# Mutating a nanobody against a Morganella morganii transcriptional regulator

The target is a helix-turn-helix transcriptional regulator from Morganella morganii, possibly just one domain of the protein.

Target sequence: MSLNQSDRMSLNKSAGALIRDLRKKKKISGEVLAGFVGVTQQQISRYERGETELTLGKLQEIAGFLGLSFWQFTDLLYSYHIKYINKK

Starting nanobody (VHH): QVQLQESGGGLVQAGGSLRLSCAASGSTDNIFVMGWYRQAPGKEREFVAGILAFRTTEYADSVKGRFTISRDNDTVYLQMNSLKPEDTAVYYCAAGDLNLGYRIEDMAYWGQGTQVTVSS

Co-folded model of the target and the binder:
């Protein structure tokens, strides 16, 4: 079963929240993350708010900068998403 | 605040098995990393096994192949098989938020410990 549009947007929000919380835990500014990834600080903010979709490659770049393998990131993303939908 | 409660410790003969449990309660929404540590008399506390979220596990070399960590919601388990006298220690459950490793100084919450004694 594939995700519908609403499910994809909620997953984007979970991924964005995870990125933001990991970044803040490591005390990395949005500007620093943007510089590493090669995007604007505004684009990082949009990623973190779940306002735009992230490609798998971009997720891998961000996860790697934050010290995670892609698979560690997806394990955490699963946990974040479950907690997100359970808070409704 | 998060409270961790271990159970399942006891006395067992070498070669035997025990299963430890650790239940987390309180404000558990921010718990992502859980792990088991142990401390033998006169030694420093050491990492035994850890689990990131629900699937990604790590083990100390001394317990690989004998111990298995697993997690169901906010309860973490440690299945200990083929126990040896050197496994004798107090076993502590620990939890952290977004730690990316299992260093003792990174774990935010600790249980009171449960004694495991393996007789020869």
């Amino acid at each position: 079963m594939s995700l519908n549009q609403s499910d994809r947007m909620s997953l984007n929000k979970s991924a964005g929240a995870l990125i933001r919380d990991l970044r803040k835990k490591k005390k990395i500014s949005g500007e620093v993350l943007a510089g590493f990834v090669g995007v604007t600080q505004q684009q990082i903010s949009r990623y973190e708010r779940g306002e735009t979709e992230l490609t798998l490659g971009k997720l891998q770049e961000i996860a790697g900068f934050l010290g995670l393998s892609f698979w560690q990131f997806t394990d955490l993303l699963y946990s974040y998403h479950i907690k997100y939908i359970n808070k409704k | 605040q998060v409270q961790l409660q271990e159970s399942g410790g006891g006395l067992v003969q070498a070669g035997g098995s025990l299963r430890l449990s650790c239940a987390a309660s309180g404000s558990t929404d921010n718990i992502f990393v859980m792990g088991w540590y142990r401390q033998a008399p006169g030694k420093e506390r050491e990492f035994v096994a850890g689990i990131l979220a629900f699937r990604t596990t790590e083990y100390a070399d001394s317990v690989k192949g004998r111990f298995t960590i697993s997690r169901d919601n906010d309860t973490v388990y440690l299945q200990m098989n083929s126990l040896k006298p050197e496994d004798t220690a107090v076993y502590y459950c620990a939890a952290g938020d977004l730690n990316l490793g299992y260093r003792i100084e990174d774990m935010a919450y600790w249980g009171q410990g449960t004694q495991v004694t393996v007789s020869s």

The site is mostly helical, combining target residues between L18 and K26 with a stretch from L66 to Y84. Leucines and tyrosines sit there among lysines and aspartates. Numbering runs sequentially along each chain, without an antibody scheme.

All structures and outcomes here come from computer prediction and may not match real binding. Each mutant is compared with the reference, the best design so far, which is initially the starting nanobody.

## D29->E/L52->I/R55->F/L98->E

Q: Imagine a binder that differs from the reference only by these mutations. How would its affinity compare?

A: Its predicted affinity is lower. In the reference, D29 (CDR1) makes a backbone hydrogen bond to target K83, and R55 (CDR2) makes one to target D75. Binder L52 (CDR2) rests on target Q72 and L76, and L98 (CDR3) on target D21 and L22. The mutant has no reliable pose, so its contacts cannot explain the drop.

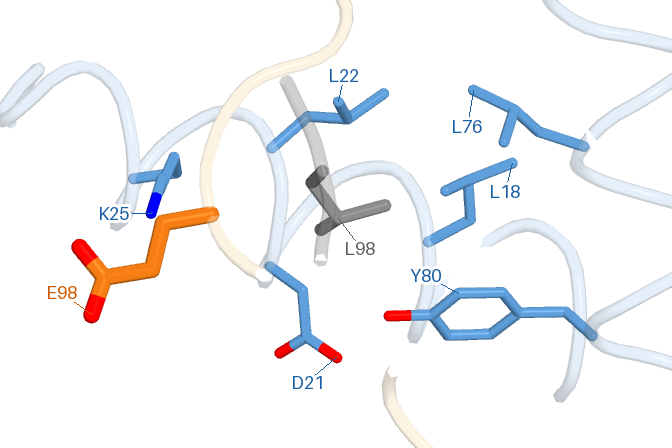
L98->E overlaid on the reference pose near target D21 and L22, with the old side chain gray, the new one orange and target residues blue. Dashes in these pictures mark polar contacts in a single prediction; some don't hold up in repeat predictions, and the text doesn't count them.

## T56->S/L98->H

Q: Does this pair reduce the binder's affinity for the target?

A: Yes, it is predicted to. Binder T56 in CDR2 hydrogen-bonds to target D75. Serine keeps the hydroxyl but drops a methyl group, while histidine makes position 98 more polar. The mutant's placement is uncertain, and either change could be responsible.

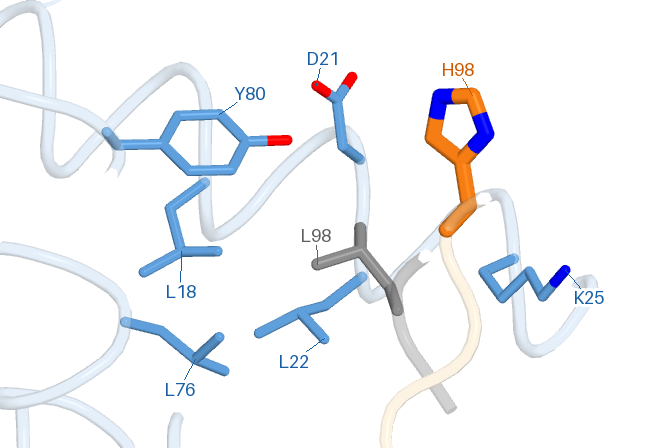
L98->H overlaid on the reference pose near target L18, D21 and L22.

## D29->W/F54->L/R55->K/L100->T

Q: Which direction does affinity move with these mutations?

A: Downward, in the prediction. Binder F54 (CDR2) lies against target Y78 and S79, and L100 (CDR3) against target K26 and L68. Both shrink, while position 29 gains bulk and 55 stays positive. No dependable pose shows which change matters.

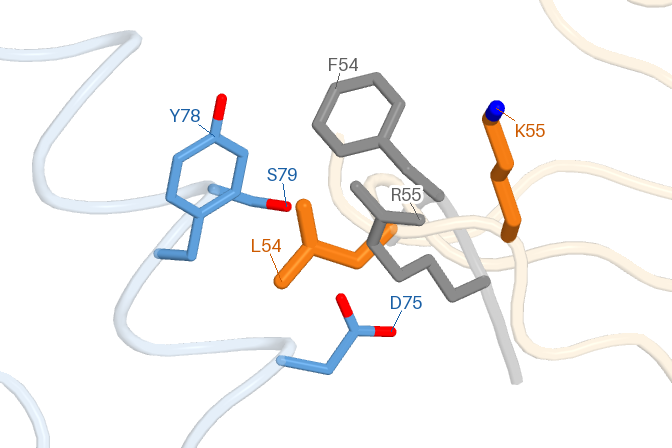
F54->L and R55->K beside target D75, Y78 and S79.

## F32->A/L98->M

Q: With these mutations, would the complex be more or less stable?

A: Less stable, as modelled. Binder F32 in CDR1 covers target L76, S79, Y80 and K83. Alanine may leave that surface underfilled, and methionine at 98 is more flexible than leucine. Both explanations are guesses, since the binding geometry is unresolved.

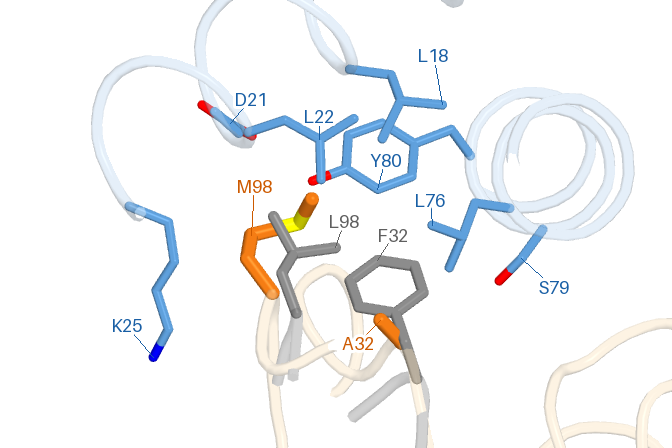
F32->A and L98->M near target L22, L76 and Y80.

## T28->F/I31->E

Q: Does this pair make the binder less effective at binding?

A: Yes, it is expected to be less effective. In the reference's CDR1, T28 only grazes target K83, while I31 bonds to it through the backbone. Glutamate might seem a natural partner for that lysine, but no trustworthy pose emerges, leaving the loss unexplained.

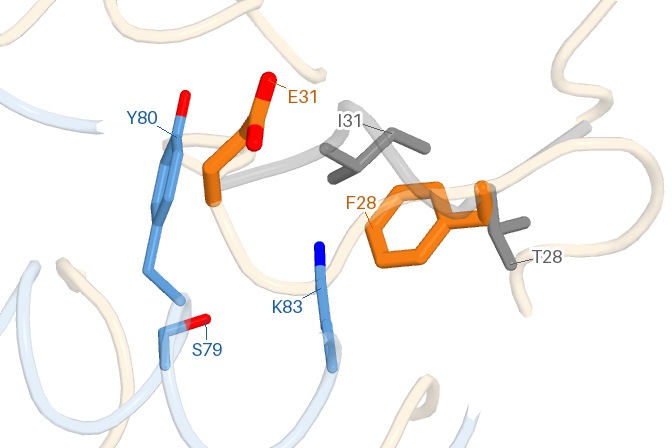
T28->F and I31->E overlaid on the reference pose near target Y80 and K83.

## D29->S/F32->Y/R55->H/L98->R

Q: Picture the reference with just these changes. How does its affinity compare?

A: It is computed to be lower. Tyrosine adds a hydroxyl to the binder ring that meets target L76 and Y80, and arginine puts charge where L98 meets target L22. Burying polar groups can be costly, but positions 29 and 55 change too, and the new contacts are unknown.

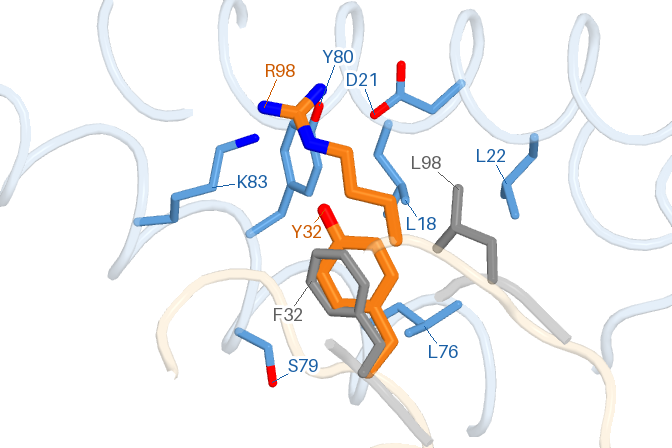
F32->Y and L98->R near target L22, L76 and Y80.

## D97->L/L98->V

Q: Do these neighbouring mutations reduce affinity?

A: Yes, predicted affinity falls. Binder D97 in CDR3 forms a salt bridge with target K25, which leucine cannot do, and valine at 98 has less reach toward target L22. Either could hurt, and there is no convincing pose to separate them.

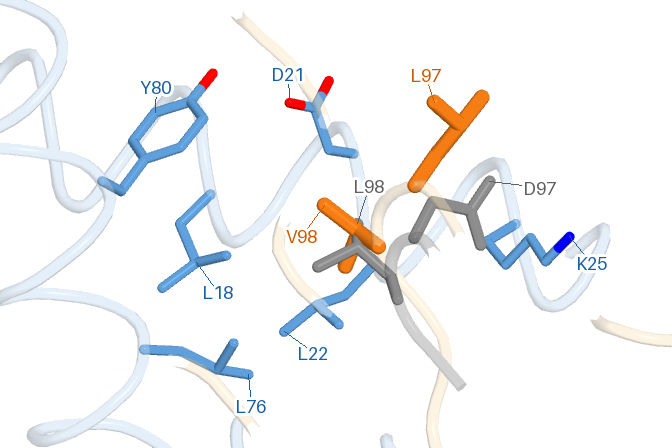
D97->L and L98->V near target D21, L22 and K25.

## I31->D/A53->F

Q: Which way does this pair move affinity?

A: Downward, by the model's estimate. Binder A53 in CDR2 sits against target D75, where a phenyl ring may not fit. Aspartate meanwhile adds charge at position 31, near target K83. Crowding remains only an inference, because the mutant cannot be placed reliably.

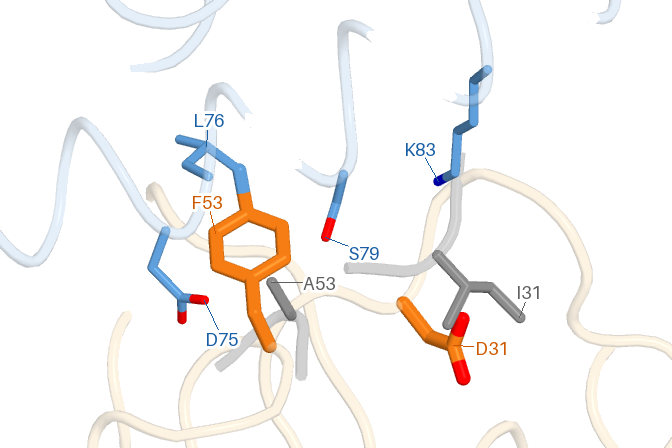
I31->D and A53->F near target D75, L76 and K83.

## R55->K/L98->E

Q: Would these mutations leave the complex more or less stable?

A: Less stable, the prediction says. Lysine keeps the binder's positive charge near target D75, while glutamate at 98 could be repelled by target D21. However, uncharged replacements at 98 have also appeared in losing mutants, so lost leucine packing is the broader possibility. The uncertain pose confirms neither.

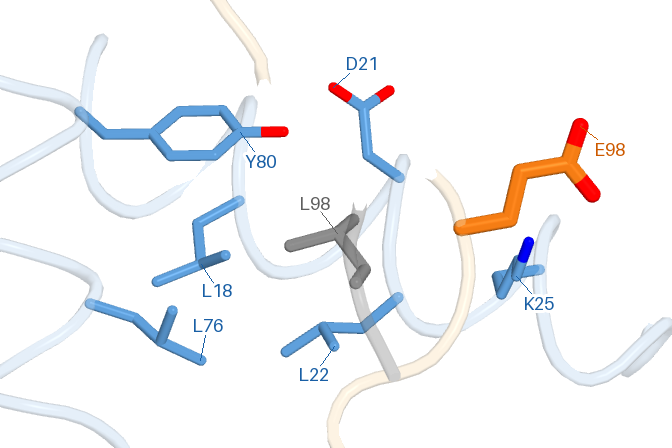
L98->E overlaid on the reference pose near target D21, L22 and K25.

## L52->W/L98->N

Q: Does this pair render the binder less effective?

A: Yes, predicted binding weakens. Tryptophan is much larger than the binder leucine touching target Q72 and L76, and asparagine offers little nonpolar surface to target L22. Both could spoil the fit, though no credible pose is available to check.

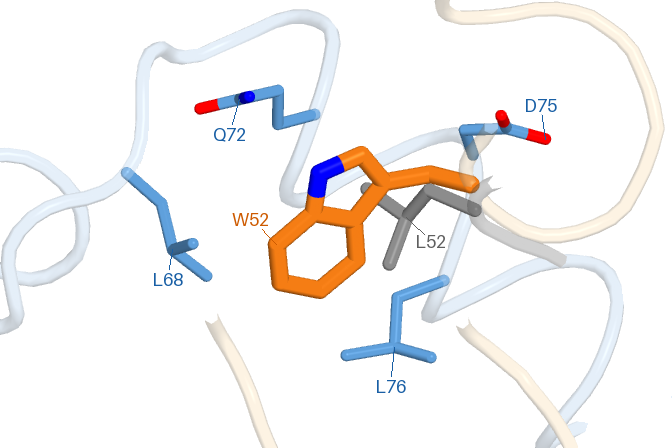
L52->W near target L68, Q72 and L76.

## I31->Y/L52->S/F54->L/L98->F

Q: Suppose only these mutations separate a binder from the reference. How do their affinities compare?

A: The mutant's is expected to be lower. Binder positions 31 and 98 gain rings, while 52 and 54 offer less surface to target L76 and Y78, respectively. With all three CDRs altered and the placement unclear, no single cause stands out.

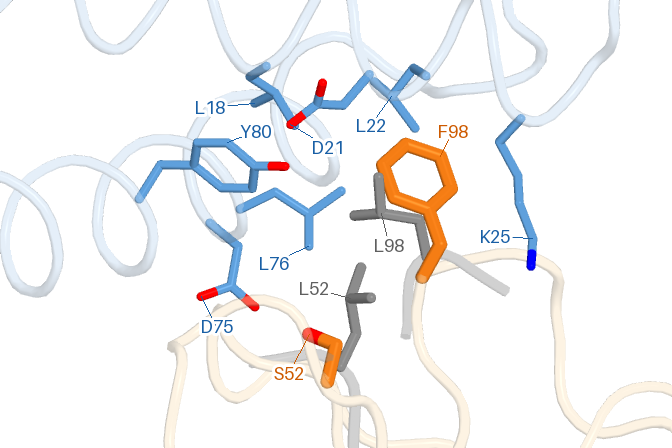
L52->S and L98->F overlaid on the reference pose near target L22 and L76.

## D29->L/F54->R

Q: Does this pair reduce affinity for the target?

A: No, it raises predicted affinity substantially, and this mutant becomes the reference. Binder R54 still lies against target Y78, as phenylalanine did, and adds a backbone hydrogen bond to target D75. Arginine plausibly suits this spot because its long chain can rest on a ring while carrying positive charge near an acid. Binder L29 keeps contact with target K87 but loses the backbone bond to K83.

Nearby, binder R55 gains a salt bridge with target D75, N30 a hydrogen bond to target K87, and A53 a contact with target L76. In exchange, binder T56 loses its backbone bond to D75, L52 leaves target Q72, and L100 leaves target K26. The interface adjusts broadly, so neither mutation earns the credit alone.

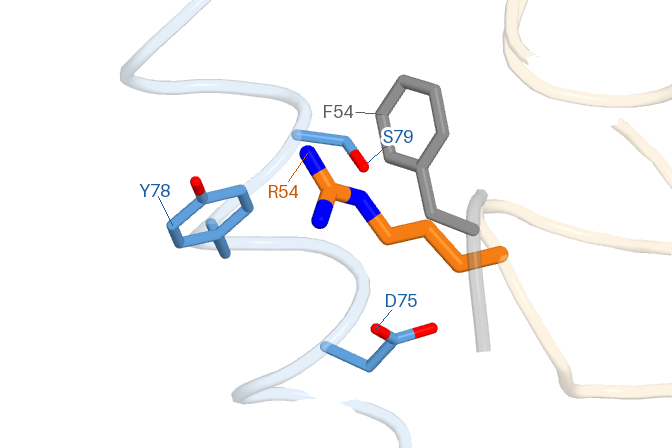
F54->R beside target D75, Y78 and S79.

## F32->L/A53->G/R55->I/I104->L

Q: Where does affinity go with these mutations?

A: Sharply upward in the prediction, making this the new reference. Binder L32 keeps only target L76 from the patch that phenylalanine covered, and G53 just brushes target D75 and L76. Binder I55 stays against D75, trading a salt bridge for a backbone hydrogen bond. Position 104 in CDR3 has no lasting target contact before or after.

Elsewhere, binder L29 reaches target Y80, while D97 gains a backbone bond to target K25 and L98 settles against that lysine. Binder N30 and I31 lose their bonds to target K87 and K83, respectively, and T56 leaves target Q72. Smaller side chains may let the loops seat better, but no mutation is tested alone.

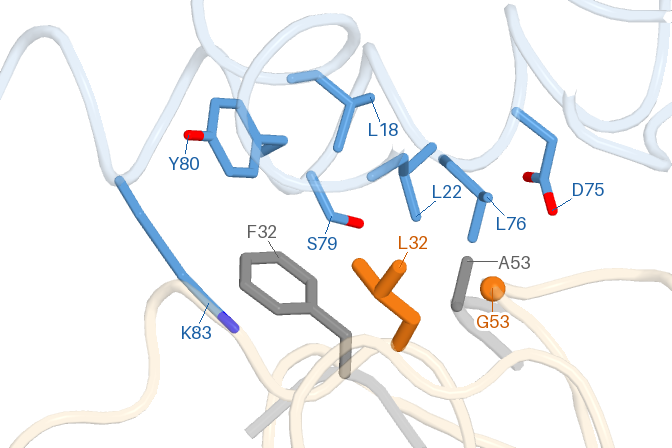
F32->L and A53->G near target D75, L76 and Y80.

## L29->Y/L100->Y

Q: With these tyrosines in the binder, would the complex be more or less stable?

A: Much less stable, as computed, so the reference stays. Binder L29 nestles against target Y80, K83 and Y84, whereas Y29 keeps only K83. Binder L100 meets target L22 and L68, whereas Y100 merely skims K26, G67 and L68. Binder L32 picks up target Y80, but D97 loses its backbone bond to target K25. The larger, rigid rings appear to fit these surfaces less well than leucine, although their separate costs are unknown.

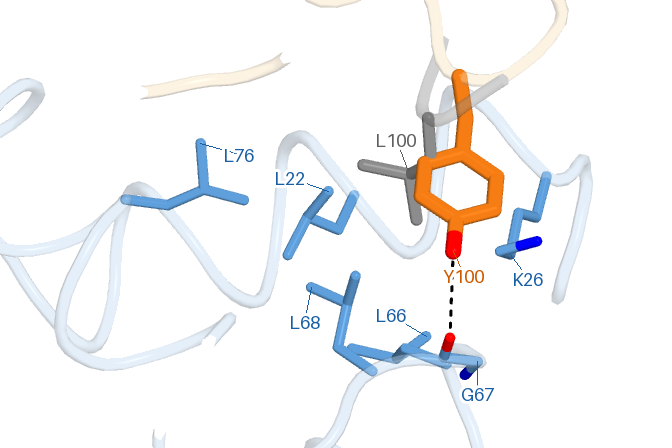
L100->Y near target L22, K26, G67 and L68.

## I55->H/N99->W

Q: Do these mutations make the binder less effective?

A: Yes, predicted binding is far weaker. Binder I55 touches target D75 and bonds to it through the backbone, while N99 in CDR3 hardly reaches target K25. Rings at these positions might disturb the loops, but without a reliable pose the cause stays open.

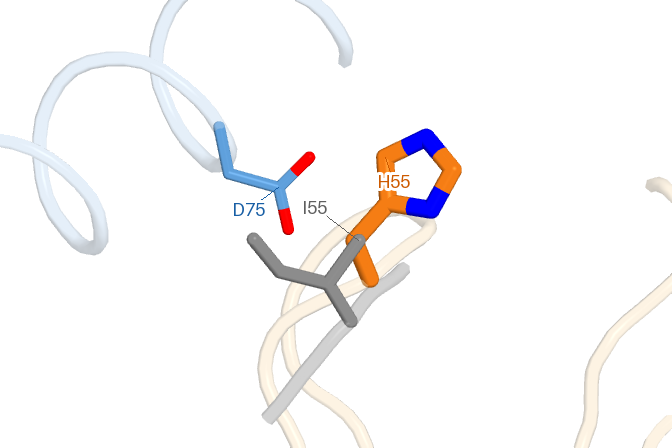
I55->H beside target D75.

## L52->T/I55->L

Q: Imagine the reference carrying just this pair. How would its affinity compare?

A: It is predicted to be much lower, and the reference is kept. Threonine is smaller and more polar than binder L52, which rests on target L76. Leucine at 55 shifts the side chain's branch point beside target D75. These modest changes leave no dependable pose, so contacts cannot say which is costly.

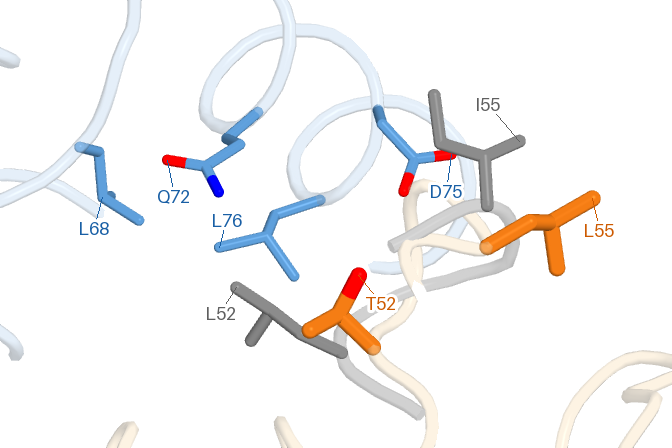
L52->T and I55->L overlaid on the reference pose near target D75 and L76.

## What this target wants

The best design carries D29->L/F32->L/A53->G/F54->R/R55->I/I104->L. It is predicted to bind far better than the starting nanobody, with a confidently modelled interface.

Final sequence: QVQLQESGGGLVQAGGSLRLSCAASGSTLNILVMGWYRQAPGKEREFVAGILGRITTEYADSVKGRFTISRDNDTVYLQMNSLKPEDTAVYYCAAGDLNLGYRLEDMAYWGQGTQVTVSS

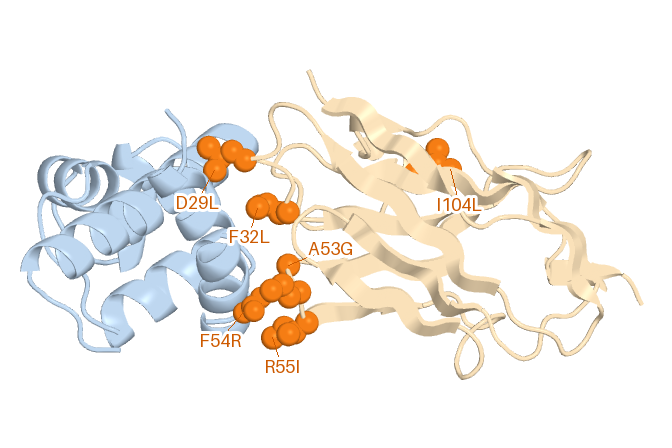
The whole final complex, with the target pale blue, the binder pale orange and side chains that differ from the start as orange spheres.

The predictions favor leucines across the interface. Binder L29 meets target Y80, K83 and Y84, while L32 and L52 share target L76. In CDR3, L98 lies against target D21 and K25, and L100 against target L22 and L68.

They also favor polar partners for the target's charges. Binder R54 rests on target Y78 and forms a salt bridge with D75, and both R54 and I55 make backbone hydrogen bonds to that aspartate. Binder D97 makes a backbone bond to target K25, and T28 to target K83. Framework D74 adds a salt bridge with K83, although the binder's similarly charged R71 sits close to that lysine.

The predictions argue against tyrosines at binder positions 29 and 100 together, and against assuming that similar side chains are interchangeable at 52 and 55. Every mutant replacing L52, L98 or L100 fares worse, though always with other changes present. The favored pattern is to keep those leucines, stay small at 53, and maintain the CDR2 bonds to target D75.